Biochemist: The target is an HAD-IA family hydrolase from Vagococcus sp., with this sequence: MRKIILFDLDGTLIESGEGIINSLHYAIEKMGLPEQTSEDLRVLIGPPLLEQFMSYFDLTKEEAKKAVTFYHERYHPVGLYEGKPYQGIEHMLKELSEKGYILGVASSKPQHLVEEILQHVNYTHYFTLIVGSGEGDIRNTKRAVIKEALREVSFDEKSDNVWMIGDKEHDVLGAREVGVLCVSVLYGYGTKEEIESVSPLVIVQTVEKLHQLLLTF

The starting nanobody, numbered sequentially rather than by an antibody scheme, is: QVQLQESGGGLVQAGSSLRLACAATGSILSIKMMGWYRQAPGKQRGMVAIILITGLEIYADSVKGRFTISRDNAKNTVYLQMNSLKPEDTATYYCHALILTSNGGYKKLNQYWGQGTQVTVSS

Structure prediction before any mutation:
């Protein structure tokens, strides 16, 4: 029996909000969009960026693509490095790995950025698989990245167990669409109200509680 | 093969108490997690309280301080003591467990659910 744990990146493994929000401010200014507070922008952390520009600012797909380009002008050289792992994450990853858990990342962030962040914090070696979004419409939803992660590990529903770990409602909903149970954490960027509204299977408040829960799996 | 049997639901007035019980029976190697979930009409099923094999208890915020989960390991039974009941606690309560079983020499950790027991709290 294999035990597979899929983690979201931003707000689950990495405290990455500063870099994301600063890069959103840059894109908003360059696009001439209405100013937002940093607190207002926190709701945009996690879901696919293109979709967020379209829905939050009522942009066309082409306008949103331009905003994403501006966002990456700051995010790639600066924002990508404005983050750190939450306290206790490495201890958890190490112990799960030593006990034979298969660890993966399933993020809607572009594949190469996910890989770069994990390399920057020296976490790459903990993960058997790392799945982010592709170019254009390729693998651009949480559902799609989780589905691809299951394919990459040759998931066998009969003999394997898998859980998704995330901090936002889209993690719960994306996992549900693929038939994967989701554990929600409250230490990230999702609000308690947001997470409770989508009814994840388990809600934990801290990295330590998450760690203790996963060890019983 | 493995079955969960709930008992203890009912209709009570606000401020009252109820105690739910759930017994696991069948071919069980170990129980990793056991507890209670609830579903009100038109809502999705949500966690109320669970207890892990290690003894760690996890509660939904809405029930902390009012509900207490406990376990009798000898009987593979968990209990939910529900005090200070409120109308918003009205729901079908389902026993849930993650249980390690053996099938043909092959071990698998599976999910199990009870049939549900109705709890109705009148104002």
């Amino acid at each position: 029996m294999r035990k597979i744990i899929l983690f979201d990146l931003d707000g689950t493994l990495i405290e990455s909000g500063e870099g994301i929000i600063n890069s959103l401010h840059y894109a908003i200014e360059k696009m001439g969009l209405p100013e937002q507070t940093s607190e207002d922008l926190r709701v945009l952390i996690g879901p696919p960026l293109l979709e967020q520009f379209m829905s939050y600012f009522d942009l066309t797909k082409e306008e949103a693509k331009k905003a994403v380009t501006f966002y990456h002008e700051r995010y790639h050289p600066v924002g990508l490095y404005e983050g750190k792992p939450y306290q206790g994450i490495e201890h958890m990853l190490k112990e799960l790995s030593e006990k034979g858990y298969i660890l993966g990342v399933a993020s809607s962030k572009p594949q190469h950025l996910v890989e770069e962040i994990l390399q920057h914090v020296n976490y790459t070696h903990y993960f058997t698989l790392i799945v982010g979004s592709g170019e254009g419409d390729i693998r651009n939803t949480k559902r799609a990245v989780i589905k691809e992660a299951l394919r990459e590990v040759s998931f066998d529903e009969k003999s394997d167990n898998v859980w998704m770990i995330g901090d936002k409602e889209h993690d719960v909903l994306g996992a549900r669409e693929v038939g994967v149970l989701c554990v929600s954490v409250l230490y990230g960027y999702g609000t308690k109200e947001e997470i409770e509204s989508v009814s994840p299977l388990v809600i934990v408040q801290t990295v330590e509680k998450l760690h203790q829960l996963l060890l019983t799996f | 093969q493995v079955q969960l049997q709930e008992s203890g639901g009912g209709l009570v007035q606000a401020g009252s108490s109820l105690r739910l019980a759930c017994a696991a029976t069948g071919s069980i190697l170990s129980i990793k997690m056991m507890g209670w979930y609830r579903q009100a009409p038109g809502k999705q099923r949500g966690m109320v309280a669970i207890i892990l094999i290690t003894g760690l208890e996890i509660y939904a915020d809405s029930v902390k301080g009012r509900f207490t989960i406990s376990r009798d390991n000898a009987k593979n039974t968990v209990y939910l003591q529900m005090n200070s009941l409120k109308p918003e606690d009205t729901a079908t309560y389902y026993c849930h467990a993650l249980i390690l079983t053996s099938n043909g020499g092959y071990k698998k950790l599976n999910q199990y659910w009870g049939q549900g027991t109705q709890v109705t709290v009148s104002s």

Structural biologist: All structures and binding effects here are computational predictions, not experimental measurements.

Biochemist: In the binder's CDR2, I58 grazes the target's I203 and V204. Suppose I58L were introduced. What would happen to binding?

Structural biologist: It is predicted to improve, so this mutant becomes the parent sequence. L58 lightly touches the target's V202, V204 and K209. Leucine is just as large and hydrophobic but branches farther from the backbone, which may suit this strand better.

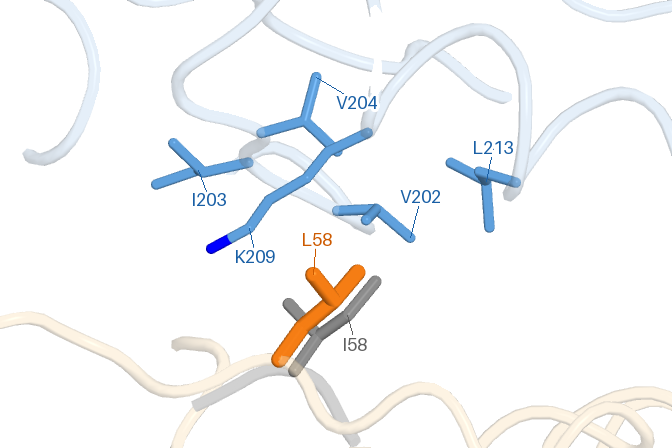
The I58L swap near target V202, I203, V204, K209 and L213, with the old side chain gray, the new one orange and target residues blue. Each close-up shows one of several predicted models, with close polar atoms joined by dashes; the description keeps to bonds found in a majority of the models.

Biochemist: L98, in the binder's CDR3, rests against the target's W163. Would L98R be a gain or a loss?

Structural biologist: A large predicted loss, so L98 stays. The mutant has no reliably modelled binding position. Arginine probably pays heavily for bringing a charge into hydrophobic surroundings.

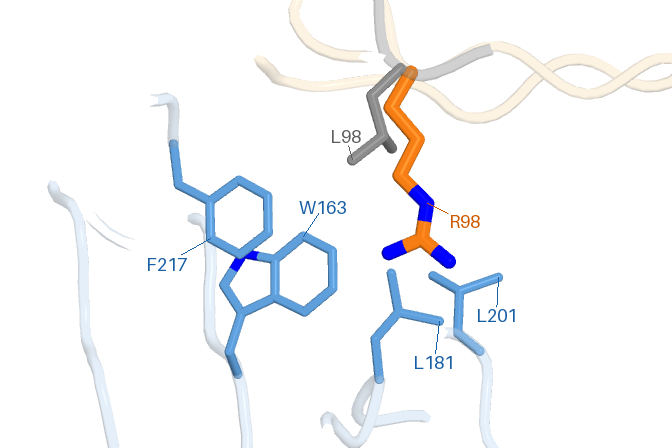
L98R overlaid on the parent's pose, with target W163, L181, L201 and F217.

Biochemist: Also in CDR3, K107 brushes the target's M1, and Q111 lies against its L181. Suppose K107E and Q111N were both present. Would this become a poorer binder?

Structural biologist: Yes, a far poorer one by prediction, and neither swap is kept. Its placement on the target is uncertain. One swap reverses a charge and the other shortens a polar side chain, but their effects cannot be separated.

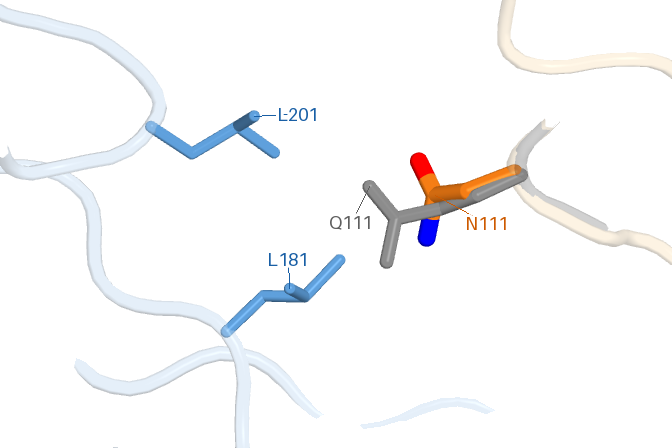
Q111N overlaid on the parent's pose, with target L181 and L201.

Biochemist: The binder's Y59, in CDR2, has no consistent contact with the target. Does Y59V disrupt association?

Structural biologist: No, predicted association is about the same, and the parent sequence stands. Valine makes no lasting contact either, so the ring seems to contribute little to the interface.

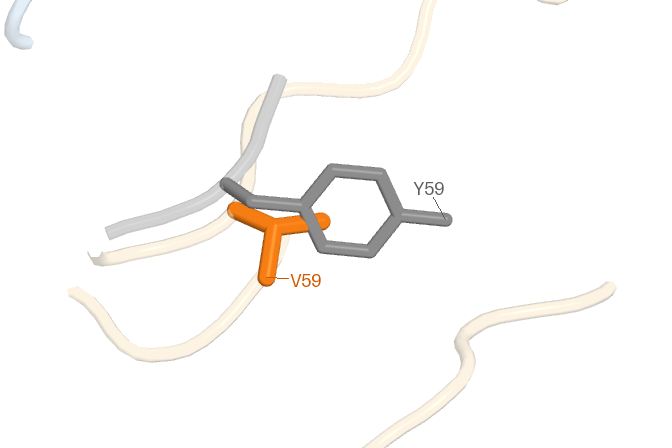
Y59V, with no target residue close enough to draw.

Biochemist: CDR2's I53 sits against the target's helical T216, which T54 just reaches. Would you expect I53Y with T54L to destabilise the complex?

Structural biologist: Yes, the complex is predicted to be greatly destabilised, so both are dropped. No dependable arrangement emerges. Two larger side chains may crowd the end of that helix, though either alone could be responsible.

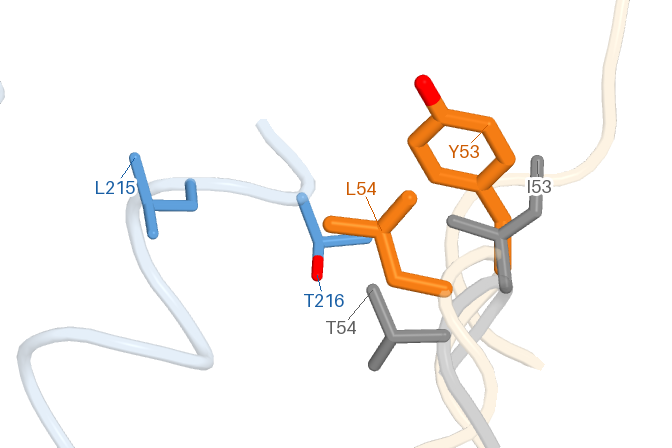
I53Y and T54L beside target L215 and T216.

Biochemist: N110, in CDR3, has no persistent partner on the target. Would N110Y help or hurt the interaction?

Structural biologist: Help, according to the prediction, and Y110 joins L58 in the parent sequence. Tyrosine has no persistent partner either, so the contacts do not explain the gain. An effect on the loop's shape is only a guess.

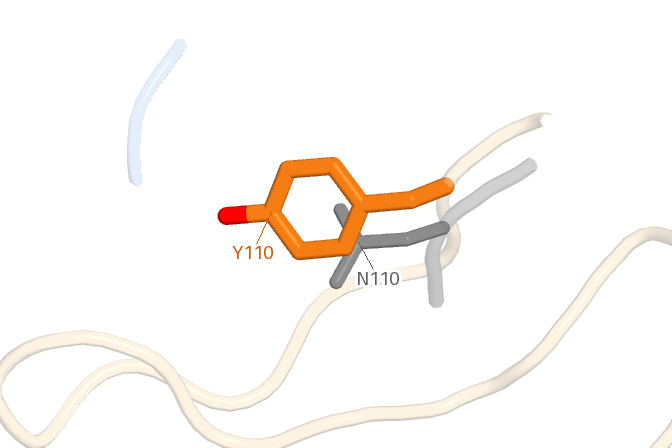
N110Y, with no target residue within drawing range.

Biochemist: CDR2's L52 nestles against the target's L213 and T216. Suppose L52W were introduced. What would happen to binding?

Structural biologist: It is predicted to weaken sharply, so leucine remains. The mutant cannot be placed with confidence. Tryptophan is hydrophobic too, but its rigid double ring is probably too bulky for the space against this helix.

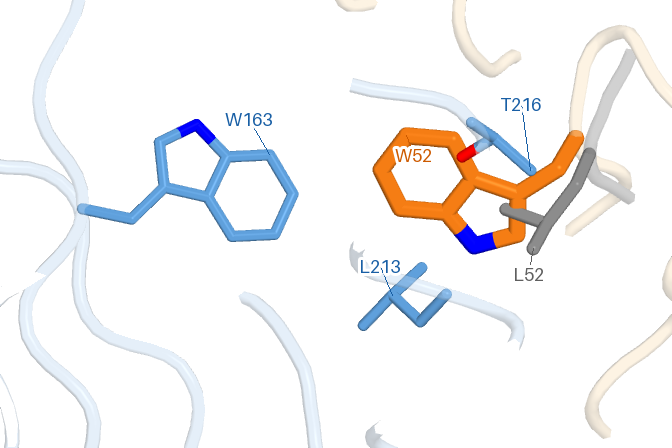
L52W near target W163, L213 and T216.

Biochemist: The binder's L56 leans on the target's Q212, while L58 skims V202, I203, V204 and K209. Would L56H with L58F be a gain or a loss?

Structural biologist: A heavy computed loss, and both leucines stay. The binding geometry is unresolved. Histidine adds polarity and phenylalanine adds bulk. Either might fit badly, and this pair cannot tell us which.

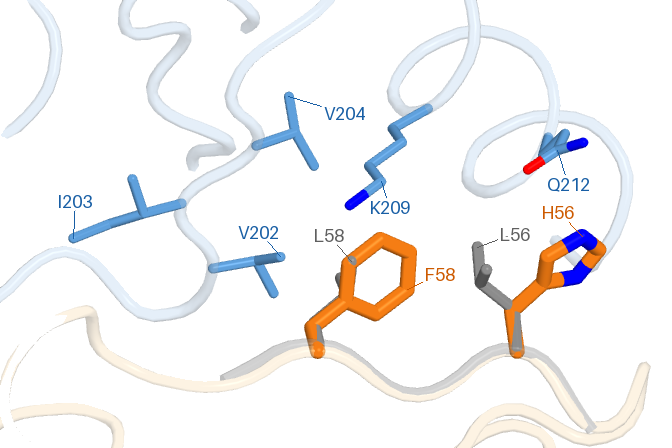
L56H and L58F overlaid on the parent's pose, with target V202, I203, V204, K209 and Q212.

Biochemist: CDR2's I50 presses on the target's V202, and CDR3's L98 on W163. With I50T and L98Y present, would this be a poorer binder?

Structural biologist: Yes, it is predicted to be much poorer, and neither carries forward. There is no trustworthy model of the complex. Threonine offers V202 less hydrophobic surface, while tyrosine brings a large ring and a hydroxyl to position 98. Either change, or both, could be at fault.

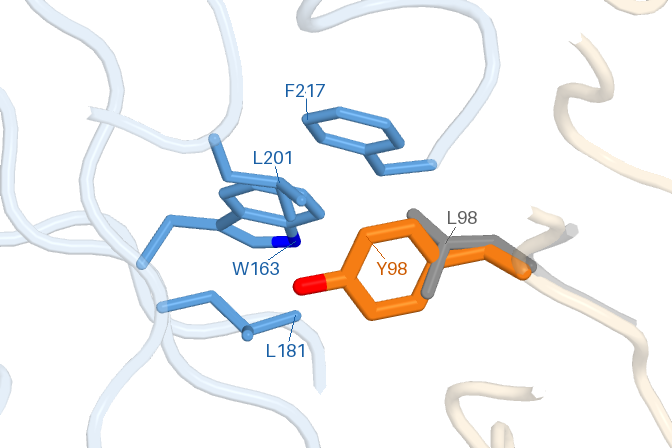
L98Y overlaid on the parent's pose, with target W163, L181, L201 and F217.

Biochemist: S102, in CDR3, makes no regular contact with the target. Does S102R disrupt association?

Structural biologist: No, modelled association is essentially unaffected, and we keep serine. Arginine finds no regular partner, so its charge probably stays in solvent. The binder's M33 loses contact with the target's L201, at no evident net cost.

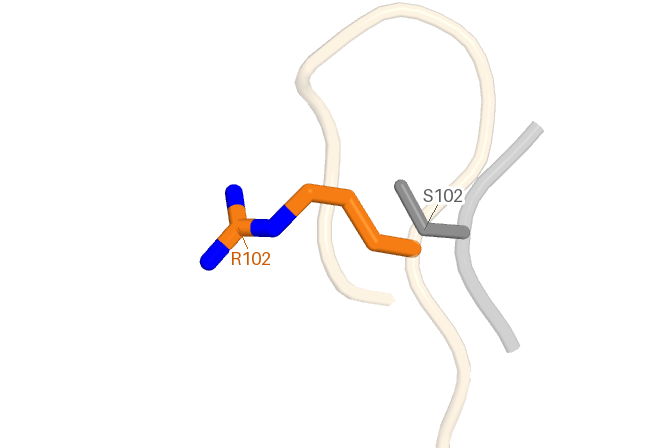
S102R, with no target residue near enough to show.

Biochemist: Back to the binder's L56, against the target's Q212. Would you expect L56F alone to destabilise the complex?

Structural biologist: No, predicted stability stays about the same, and the parent sequence is unchanged. F56 also rests on Q212, and the binder's K64 comes near the target's K209, a like charge. Position 56 apparently has room for a ring but gains nothing overall from this one.

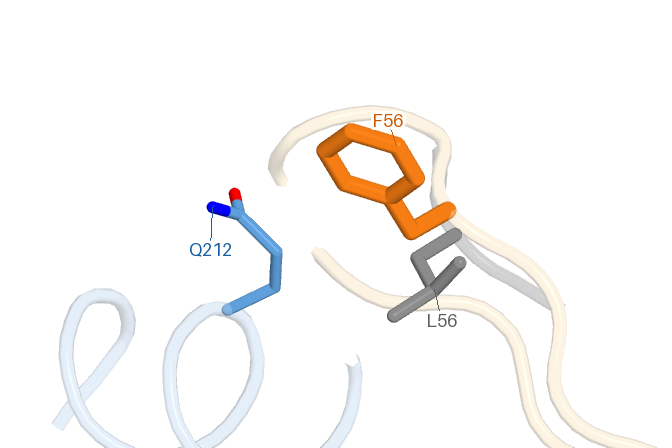
L56F beside target Q212.

Biochemist: The binder's T54 glances off the target's T216, and its K108 hydrogen-bonds to the backbone of E157 and D160. Would T54G with K108R help or hurt?

Structural biologist: Hurt, and badly, in the prediction, so both are discarded. The mutant has no well-defined position on the target. Arginine keeps the charge, but its broad, flat tip may not fit where lysine's compact amine meets that loop. Glycine could also loosen CDR2, so the blame is unsettled.

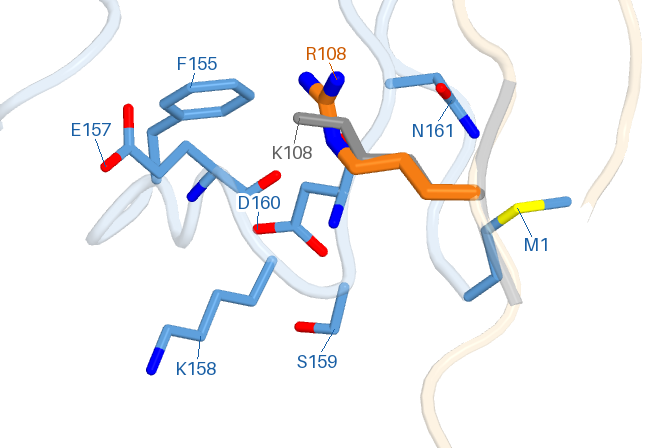
K108R with target M1, F155, E157, K158, S159, D160 and N161.

Biochemist: CDR1's K32 only grazes the target's T216, and CDR3's Y106 lies against its K158. Suppose K32N and Y106V were introduced. What would happen to binding?

Structural biologist: It is predicted to improve, and both enter the parent sequence. N32 hydrogen-bonds to the backbone of T216, while V106 keeps only a light touch on K158. Elsewhere, the binder's L98 shifts from W163 to F217, L109 picks up W163, and K108 settles against M1. The short amide may anchor the end of the helix while the smaller valine lets CDR3 reseat, but neither swap can be credited alone.

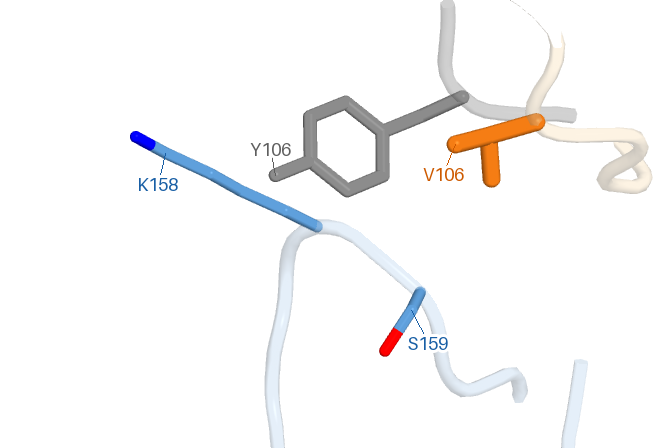
Y106V near target K158 and S159.

Biochemist: The binder's L98 now meets the target's F217, and Q111 still meets L181. Would L98G with Q111A be a gain or a loss?

Structural biologist: A severe predicted loss, so the parent sequence holds. No convincing bound arrangement appears. Both swaps remove side-chain surface that covers hydrophobic target residues, and glycine may also make CDR3 floppier. Their shares of the loss are unknown.

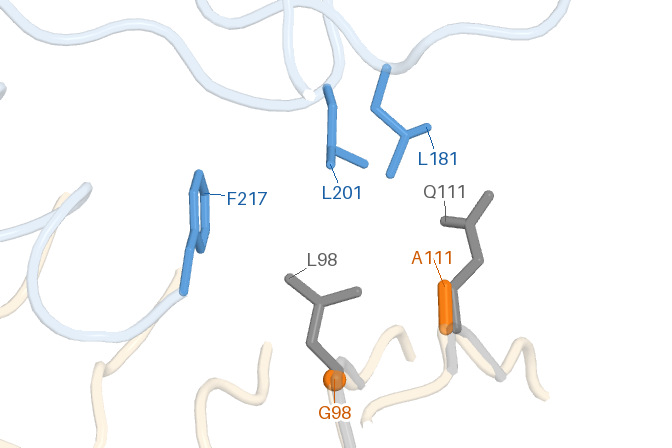
L98G and Q111A overlaid on the parent's pose, with target L181, L201 and F217.

Biochemist: Take the binder's Q111 by itself, against the target's L181. Suppose Q111M were present. Would this become a poorer binder?

Structural biologist: Yes, the prediction is poorer, so glutamine stays. M111 still contacts L181, but the binder's M33 loses its contact with L201. That also happens with S102R without evident harm, so the contacts do not fully explain this result. A hydrophobic neighbour does not guarantee that a more hydrophobic side chain helps.

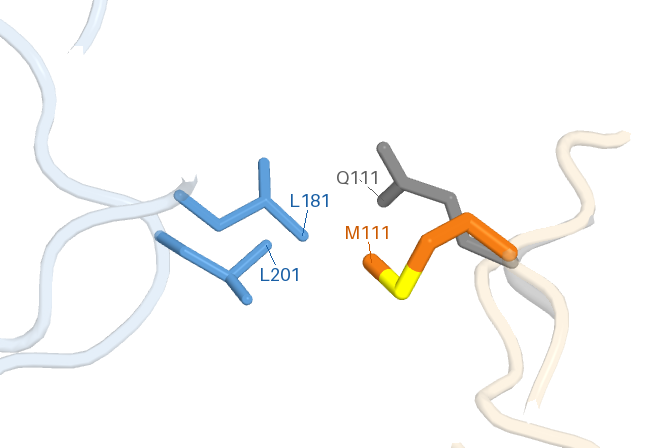
Q111M with target L181 and L201.

Biochemist: At that same contact with the target's L181, does Q111D disrupt association?

Structural biologist: No, computed association is about as before, and Q111 is retained. Aspartate still lies against L181, perhaps with its charge facing water. Since a shorter side chain is tolerated here, K107E looks more suspect in the earlier pair with Q111N, although aspartate is not asparagine and the parent sequence has since changed.

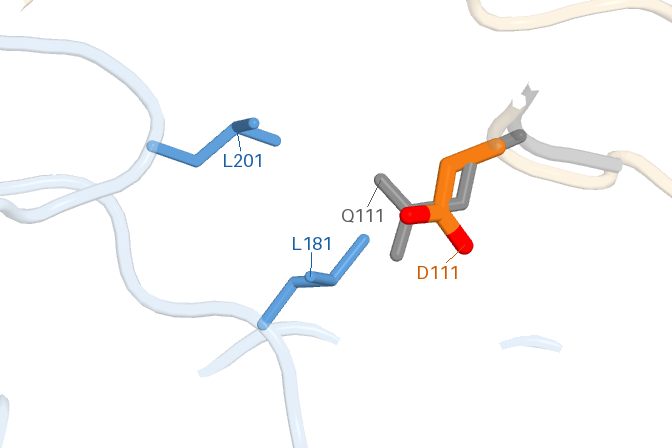
Q111D with target L181 and L201.

Biochemist: Which design comes out best overall?

Structural biologist: The one carrying K32N, I58L, Y106V and N110Y. It is predicted to bind far better than the start, with a confidently modelled interface. Its sequence is: QVQLQESGGGLVQAGSSLRLACAATGSILSINMMGWYRQAPGKQRGMVAIILITGLELYADSVKGRFTISRDNAKNTVYLQMNSLKPEDTATYYCHALILTSNGGVKKLYQYWGQGTQVTVSS

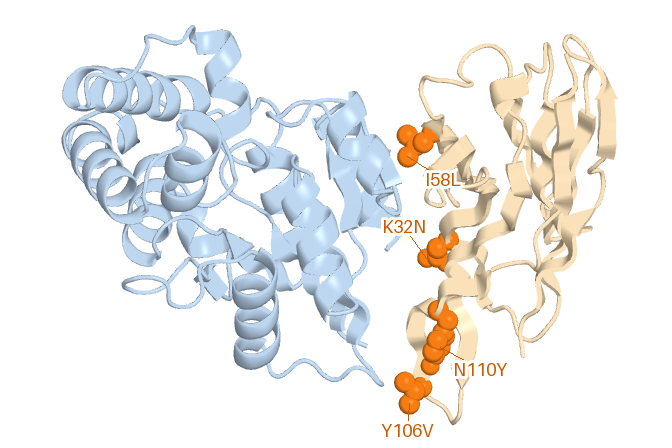
The whole final complex, with the target pale blue, the binder pale orange and side chains that differ from the start as orange spheres.

Biochemist: So what does this target want from a binder?

Structural biologist: The predictions favor a broad hydrophobic surface built largely from medium-sized side chains. The binder's M33, Y37, M47, I50 and H96 cover the target's L201 and V202. Its L52, I53 and L56 line the helix bearing Q212, L213 and T216, with leucine preferred to isoleucine at nearby position 58. Its L98 and L109 cover the target's F217 and W163.

Polar anchors surround that surface, many of them binding the target's backbone. The binder's N32 bonds to T216, Y37 to L201, R45 to S199, K108 to E157 and D160, and L109 to N161. Its D61 forms a salt bridge with the target's K192 and, like K64, hydrogen-bonds to Q205.

The predictions favor keeping N32 and V106 together, tyrosine at 110, and glutamine or aspartate at 111 rather than methionine. Positions 56, 59 and 102 tolerate the single swaps tried. Above all, they argue against arginine at 98 and tryptophan at 52. Changes at 50, 53, 54, 107 and 108 call for caution, though those fare badly only as parts of pairs.